Antibody Fv design against a fibronectin type-III domain-containing protein

An arginine stands out on this Hypocreales protein, a positive charge beside a stretch of loop rich in glycine and aspartate. The binder was an antibody Fv. All structures and outcomes here were computed, with binding predicted from a model's rating of the interface rather than measured. Residues are numbered sequentially along each chain.

Target sequence: MADVPSETSTASLRPEPIVEEEEVSVTNGTVAIRWDVKGGKDRPHKAYMNTNYRLEGSPNIQGITISSSIPVKVLCYGGNPDDSPDLVLDGPTDGKNTFTPIRLASYRVEAR

Starting Fv: VH: EVQLVESGGGLVQPGGSLRLSCAASGFDIDDVKMSWVRQAPGKGLEWVSLIDTEGKTNYADSVKGRFIISRDNSKNTLYLQMNSLRAEDTAVYYCARLPLVSQMDVWGQGTTVTVSS VL: DIQLTQSPSFLSASVGDRVTITCRASQGSDYGAAWYQQKPGKAPKLLIYGGDNLQSGVPSRFSGSGSGTEFKLTISSLQPEDFATYYCQQRYSGSIYTFGQGTRLEIK

Modelled complex:
Amino acid sequence: MADVPSETSTASLRPEPIVEEEEVSVTNGTVAIRWDVKGGKDRPHKAYMNTNYRLEGSPNIQGITISSSIPVKVLCYGGNPDDSPDLVLDGPTDGKNTFTPIRLASYRVEAR
Amino acid sequence: EVQLVESGGGLVQPGGSLRLSCAASGFDIDDVKMSWVRQAPGKGLEWVSLIDTEGKTNYADSVKGRFIISRDNSKNTLYLQMNSLRAEDTAVYYCARLPLVSQMDVWGQGTTVTVSS
Amino acid sequence: DIQLTQSPSFLSASVGDRVTITCRASQGSDYGAAWYQQKPGKAPKLLIYGGDNLQSGVPSRFSGSGSGTEFKLTISSLQPEDFATYYCQQRYSGSIYTFGQGTRLEIK
């Protein structure tokens, strides 16, 4: 008898760290990310390192701009971050890096 | 050119063992997720197993404990060790890769396993 | 136990028709569905991924829609080469993959 769902996440998810514009400077363990959403507006974020964030609505991501003061990697997940990442993106970027669209539901930034 | 070529299929008795191979070319198999999918005669597709870029493995309940997925990166080859074979394991076995989009974009031609007395 | 049920299981249609195949999951998923076409004696071919993304090289008459527990594959104007069996596929947490039982499409 299966009485408990196996979908229990061990990782905390924070809401999308939405900001109004990319004038945001990267300081104190933060990274500026601009997500290029296929069929939607870009999503600018200011994210803390080593923190799991939700991408609301599982948007169809086709590109990223990463502004960081140190080398970072953005680990991206099609669901909760309890699996291996579905996409790993290196930053900082030189402008926008584009890629084949993928639906992503969460991410985290780590130093690399 | 990206290619996957399966081999190692054949006729085997129930309770027997068989190892399938999937030779990859045009990409490195440790850069993407790799999977086995099978199709019994006249039936639909059934996912069997997956190995990710970190070497973590997952299995369908129907094969868990009997089948072992693995890879040898130096030979660029994926394997499926099948133990304790049953008649219901009779199928064409495909290997497939799952790149950035996590969907099976390239498939091999398949290799046939027949489990029969 | 996660199941994907396709409807219809069999479909006969005329060239030029609009065809819709539905995939219902017993449990929802955030990953979006994939759709595959398989012709007799051949390996499956990816058509749609992430619910609504068209795979490179696939004709634009194919489209995907839906989310959660219900996904659809639509062929806007059926062509003779579209005779095949179509499978939906879902991914779940823990890297678990499941296929629907298939829909066989015949052209009248």

That arginine, target Arg103, initially formed a salt bridge with light-chain Asp52. Target Asp83 and Asp86 paired with light-chain Arg91, and Asp86 also with heavy-chain Lys33. Each candidate was built on, and compared with, the best design so far, called the working design.

The first candidate combined light-chain Y49N and G50N, and the predicted effect was strongly negative. Framework Tyr49 had packed against target Thr100 and hydrogen-bonded to the Pro101 backbone, while the backbone of CDR-L2 Gly50 bonded to Arg103. The variant could not be placed reliably, and neither replacement can be blamed individually.

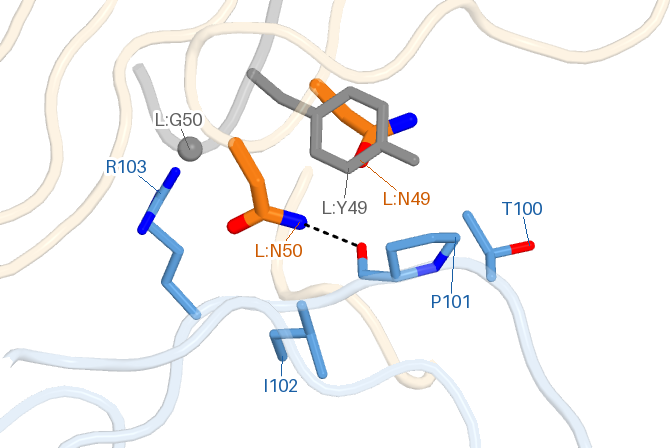
Light-chain Y49N and G50N near target Thr100, Pro101 and Arg103, with old side chains gray, new ones orange and target residues blue. Only one of the repeated predictions is pictured each time, with dashes for its possible hydrogen bonds; the description keeps to bonds found in a majority of the models.

Light-chain G94K, in CDR-L3, was predicted to impair binding. Glycine had made a backbone hydrogen bond to target Asp83. Lysine might seem suited to this acidic loop, but the model found no convincing arrangement, perhaps because the position has little room.

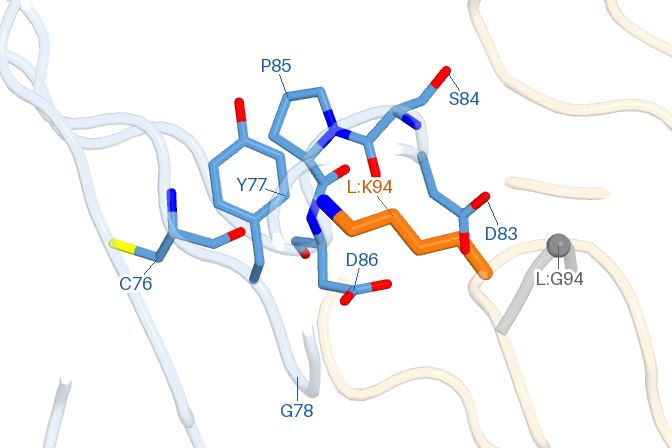
Light-chain G94K overlaid on the earlier pose, near target Asp83, Ser84 and Asp86.

Light-chain D30T, in CDR-L1, was predicted to stabilize the complex greatly and became the working design. Aspartate had only grazed target Ser58 and Gly78. Threonine hydrogen-bonded to the Gly78 backbone, and heavy-chain Leu100 gained packing against target Thr100. A neutral hydroxyl probably suits exposed backbone better than a carboxylate does.

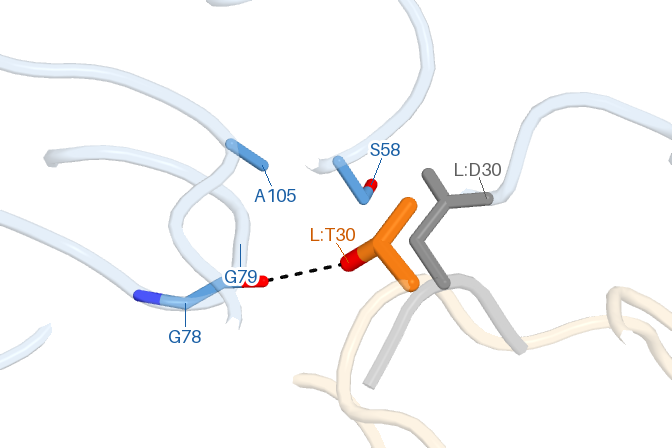
Light-chain D30T beside target Ser58, Gly78 and Ala105.

Light-chain T30V was inferior by the score. Valine, similar in shape but without a hydroxyl, lost the Gly78 bond and rested against target Pro5. The pose shifted: heavy-chain Asp52 gained packing on target Ser84, but light-chain Arg91 lost its salt bridge to Asp83. This supports a role for the hydroxyl.

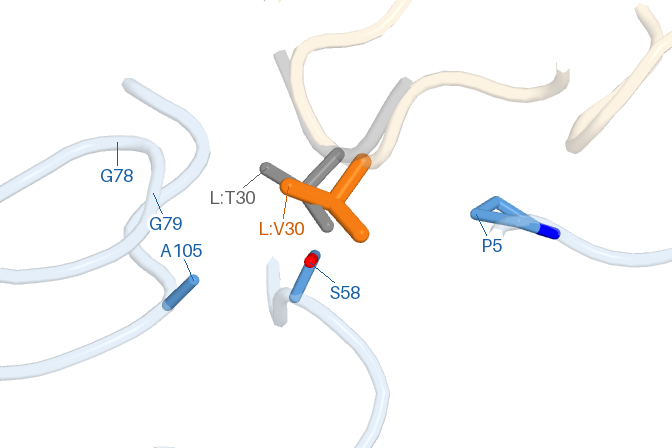
Light-chain T30V with target Pro5 and Gly78.

Light-chain Y92L, in CDR-L3, left predicted binding about unchanged and was not kept. Tyrosine had lain against target Glu7, whereas leucine made no lasting contact. In a shifted pose, heavy-chain Val101 traded target Asp86 for Thr100, heavy-chain Leu100 left Thr100, and light-chain Thr30 reached target Ala105. The Glu7 contact appeared dispensable.

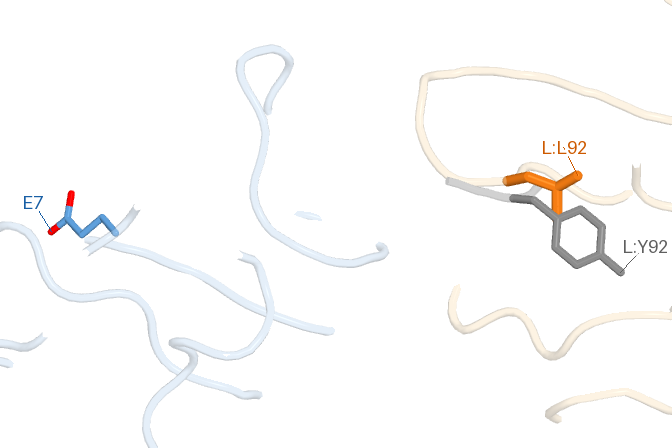
Light-chain Y92L near target Glu7.

With light-chain Y92D, the predicted effect was sharply negative. Aspartate also lost Glu7, and although light-chain Thr30 gained target Ser58, light-chain Gly94 no longer bonded to Asp83. A negative charge near these acidic target residues may have unsettled the loop.

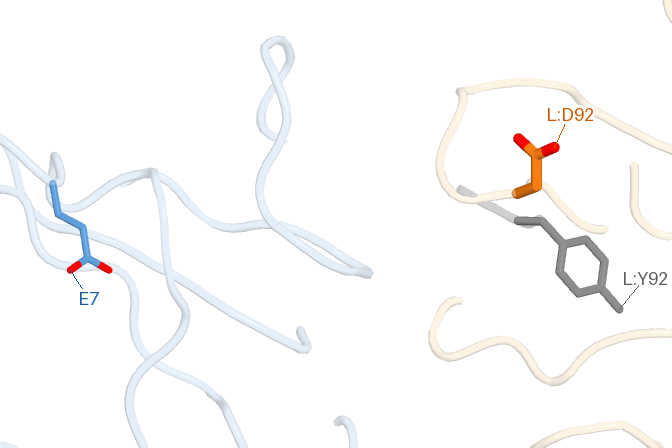
Light-chain Y92D near target Glu7.

Light-chain Y92R was predicted to destabilize the complex. Arginine formed no stable pair with target Glu7, and light-chain Thr30 picked up Ala105. The contacts do not explain the decline, though the series suggests that position 92 tolerates a hydrophobic residue better than either charge.

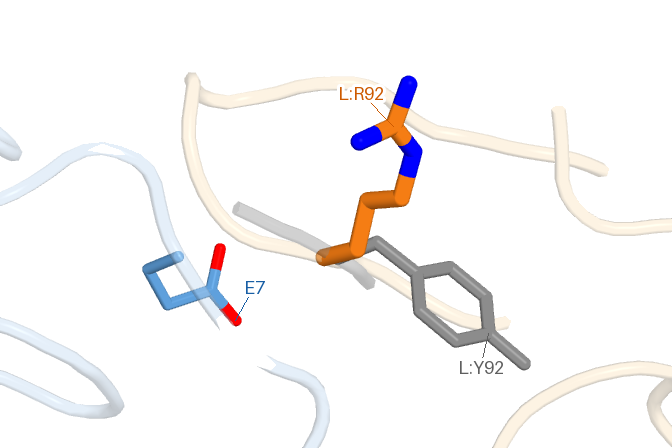
Light-chain Y92R near target Glu7.

Light-chain S95Y, also in CDR-L3, was predicted to improve binding and was carried forward. By then serine scarcely reached target Asp83. Tyrosine packed against it, its broad ring presumably covering surface that serine had left open.

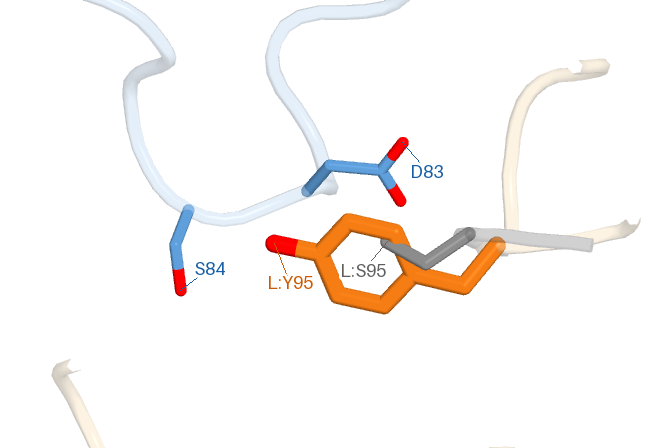
Light-chain S95Y beside target Asp83 and Ser84.

Light-chain N53D, in CDR-L2, was predicted to impair binding severely. Asparagine had hydrogen-bonded to target Lys38 and Asn60, and the variant had no dependable pose. Despite the nearby lysine, losing the amide's hydrogen-bond donor or adding a charge next to light-chain Asp52 may have been costly.

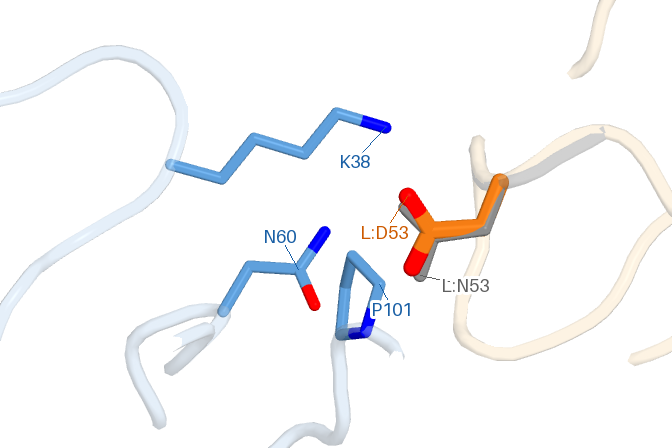
Light-chain N53D overlaid on the earlier pose, near target Lys38 and Asn60.

Light-chain G50E was far inferior by the score. Glutamate retained the backbone bond to target Arg103 and added packing against it, but no salt bridge. These contacts do not account for the drop; crowding or a poorly compensated charge is possible.

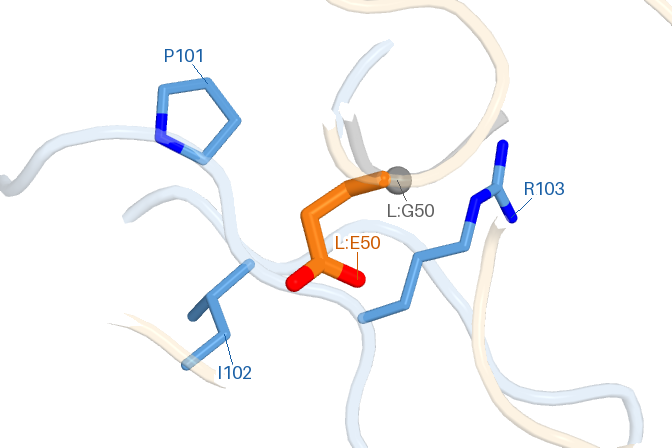
Light-chain G50E beside target Pro101, Ile102 and Arg103.

For light-chain Y95G, the predicted effect was negative. Packing on target Asp83 dwindled to a marginal touch, and heavy-chain Val101 lost contact with target Ile102. Like serine, glycine was probably too small here.

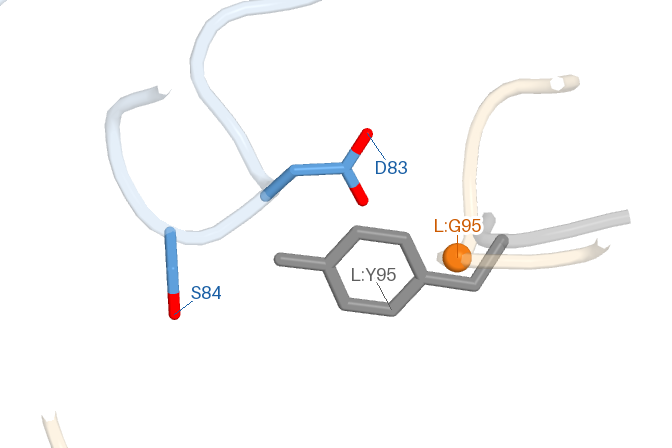
Light-chain Y95G beside target Asp83 and Ser84.

Heavy-chain V101G, in CDR-H3, was superior by the score and joined the working design. Valine had packed against target Asp86 and Ile102, while glycine hardly reached Asp86. However, heavy-chain Lys33 gained a hydrogen bond to the target Pro85 backbone, and light-chain Tyr95 gained one to the Ser84 backbone. Removing hydrophobic bulk beside an aspartate may have let these neighbors settle.

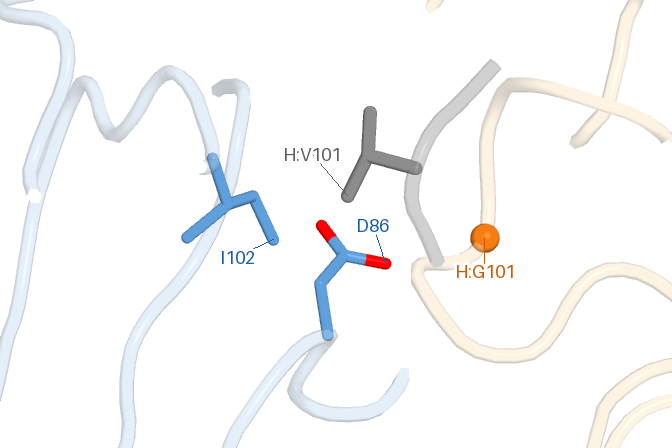
Heavy-chain V101G near target Asp86 and Ile102.

Heavy-chain E54H, in CDR-H2, had an essentially neutral predicted effect, so glutamate stayed. Its hydrogen bond to target Ser84 gave way to a faint histidine contact, suggesting that the bond contributed little.

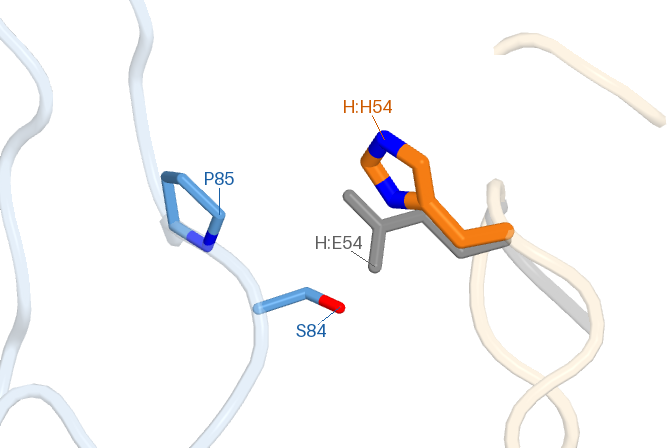
Heavy-chain E54H near target Ser84 and Pro85.

Light-chain G94M was predicted to destabilize the complex. Methionine packed against target Ser84 instead of bonding to Asp83, and the pose moved. Light-chain Arg91 lost its Asp83 salt bridge, light-chain Tyr95 its Asp83 packing, and heavy-chain Lys33 its Pro85 bond. As with lysine, a long side chain seemed not to fit.

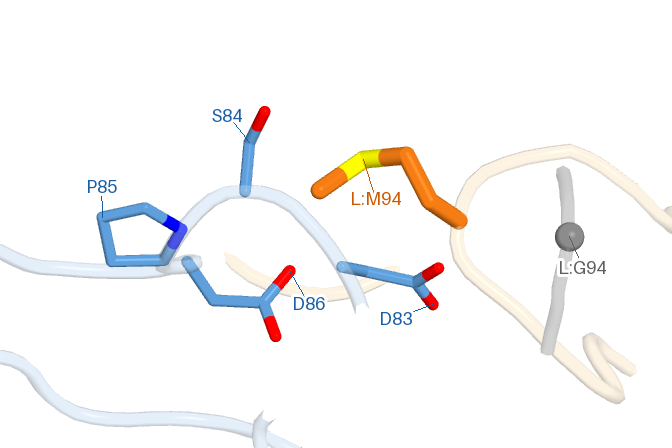
Light-chain G94M near target Asp83 through Asp86, with the earlier binder overlaid on the new pose.

Together, light-chain Y49R and Y92H were inferior by the score. Position 49 exchanged ring packing on target Thr100 for a hydrogen bond to the Pro101 backbone. Position 92 had no consistent target contact before or after. The lost packing may have mattered, but the effects cannot be separated.

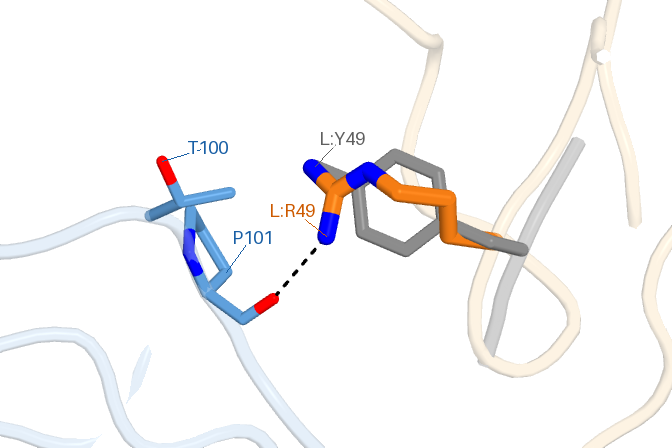
Light-chain Y49R beside target Thr100 and Pro101.

Pairing light-chain D52S with Y95F was predicted to impair binding heavily. Serine gave up aspartate's hydrogen bond to target Asn60 and salt bridge to Arg103. Phenylalanine lost tyrosine's Asp83 packing and Ser84 backbone bond, only brushing Ser84. Either set of losses could have contributed.

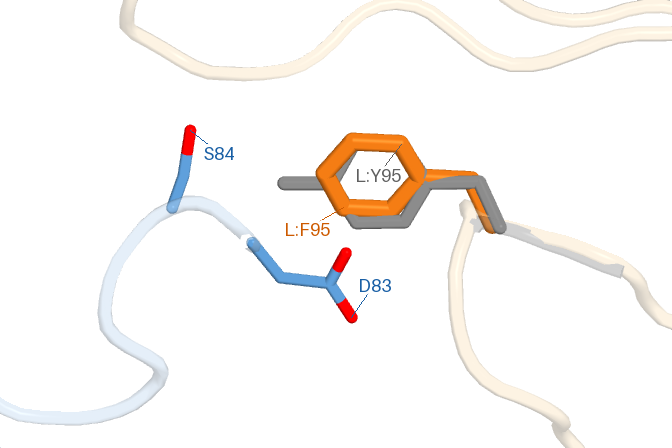
Light-chain Y95F beside target Asp83 and Ser84.

Heavy-chain L100Q and S102T, both in CDR-H3, had a positive predicted effect and were retained. Leucine had packed against target Thr100 and Ile102. Glutamine kept the Ile102 packing and hydrogen-bonded to the backbone of target Thr100 and Pro101. Neither serine nor threonine at heavy-chain position 102 held a target contact. The new amide bonds are a plausible explanation, but neither replacement was tested alone.

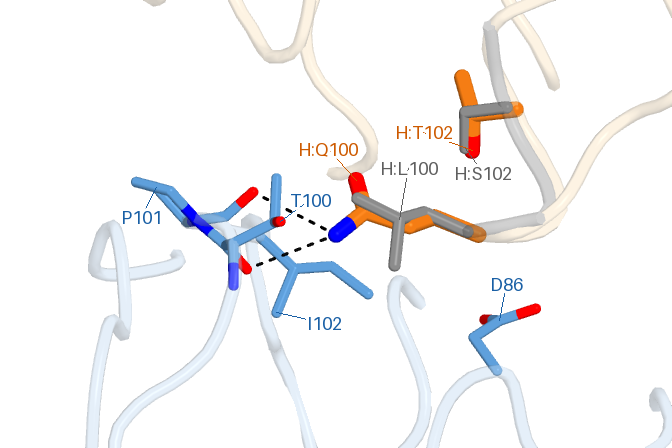
Heavy-chain L100Q and S102T near target Thr100, Pro101 and Ile102.

Light-chain N53F with R91H was predicted to destabilize the complex drastically. Asn53 had bonded to target Lys38 and Asn60 and packed on Pro101, while CDR-L3 Arg91 had bridged Asp83 and Asp86. No trustworthy pose emerged. Phenylalanine lacks the amide, and histidine is shorter and mostly uncharged, so either could be responsible.

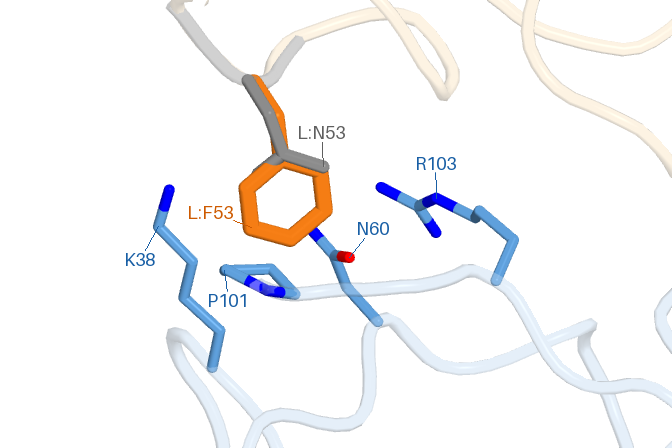
Light-chain N53F overlaid on the earlier pose, near target Lys38, Asn60 and Pro101.

The best design overall carried light-chain D30T and S95Y with heavy-chain L100Q, V101G and S102T. It was far superior to the starting Fv by the score, and its interface was modelled with confidence.

Final Fv: VH: EVQLVESGGGLVQPGGSLRLSCAASGFDIDDVKMSWVRQAPGKGLEWVSLIDTEGKTNYADSVKGRFIISRDNSKNTLYLQMNSLRAEDTAVYYCARLPQGTQMDVWGQGTTVTVSS VL: DIQLTQSPSFLSASVGDRVTITCRASQGSTYGAAWYQQKPGKAPKLLIYGGDNLQSGVPSRFSGSGSGTEFKLTISSLQPEDFATYYCQQRYSGYIYTFGQGTRLEIK

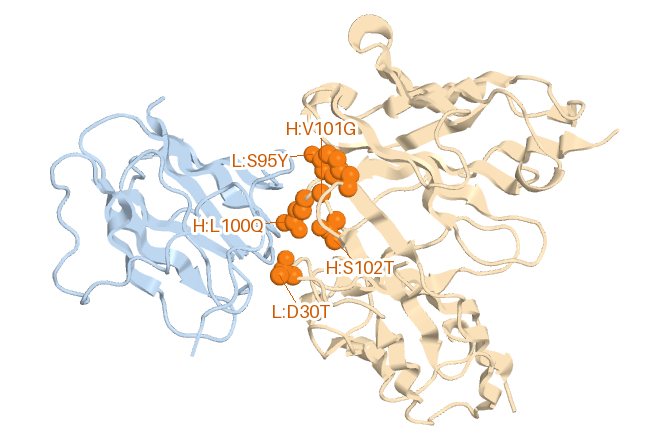
The final complex, with the target pale blue, the binder pale orange and side chains that differ from the start as orange spheres.

The predictions favor a binder that complements this target's charges and hydrogen-bonds to its loop backbone. Target Asp83 through Asp86 were served by positive light-chain Arg91 and heavy-chain Lys33, with a tyrosine at light-chain 95 and glycines at light-chain 94 and heavy-chain 101. Target Gly78 favored a small hydroxyl-bearing residue at light-chain 30, next to the packing ring of light-chain Tyr31.

Target Arg103, Asn60 and Lys38 were met by light-chain Gly50, acidic Asp52 and the neutral amide of Asn53. Target Thr100 through Ile102 accommodated aromatic light-chain Tyr49 and polar heavy-chain Gln100. The preferences at light-chain 49, 52 and 91 and heavy-chain 100 rest on contacts and paired replacements, so they are less certain. The predictions argue against long side chains at light-chain 94, tiny ones at 95, acids at 30, 50 and 53, and either charge at 92, even where an opposite charge on the target lies nearby.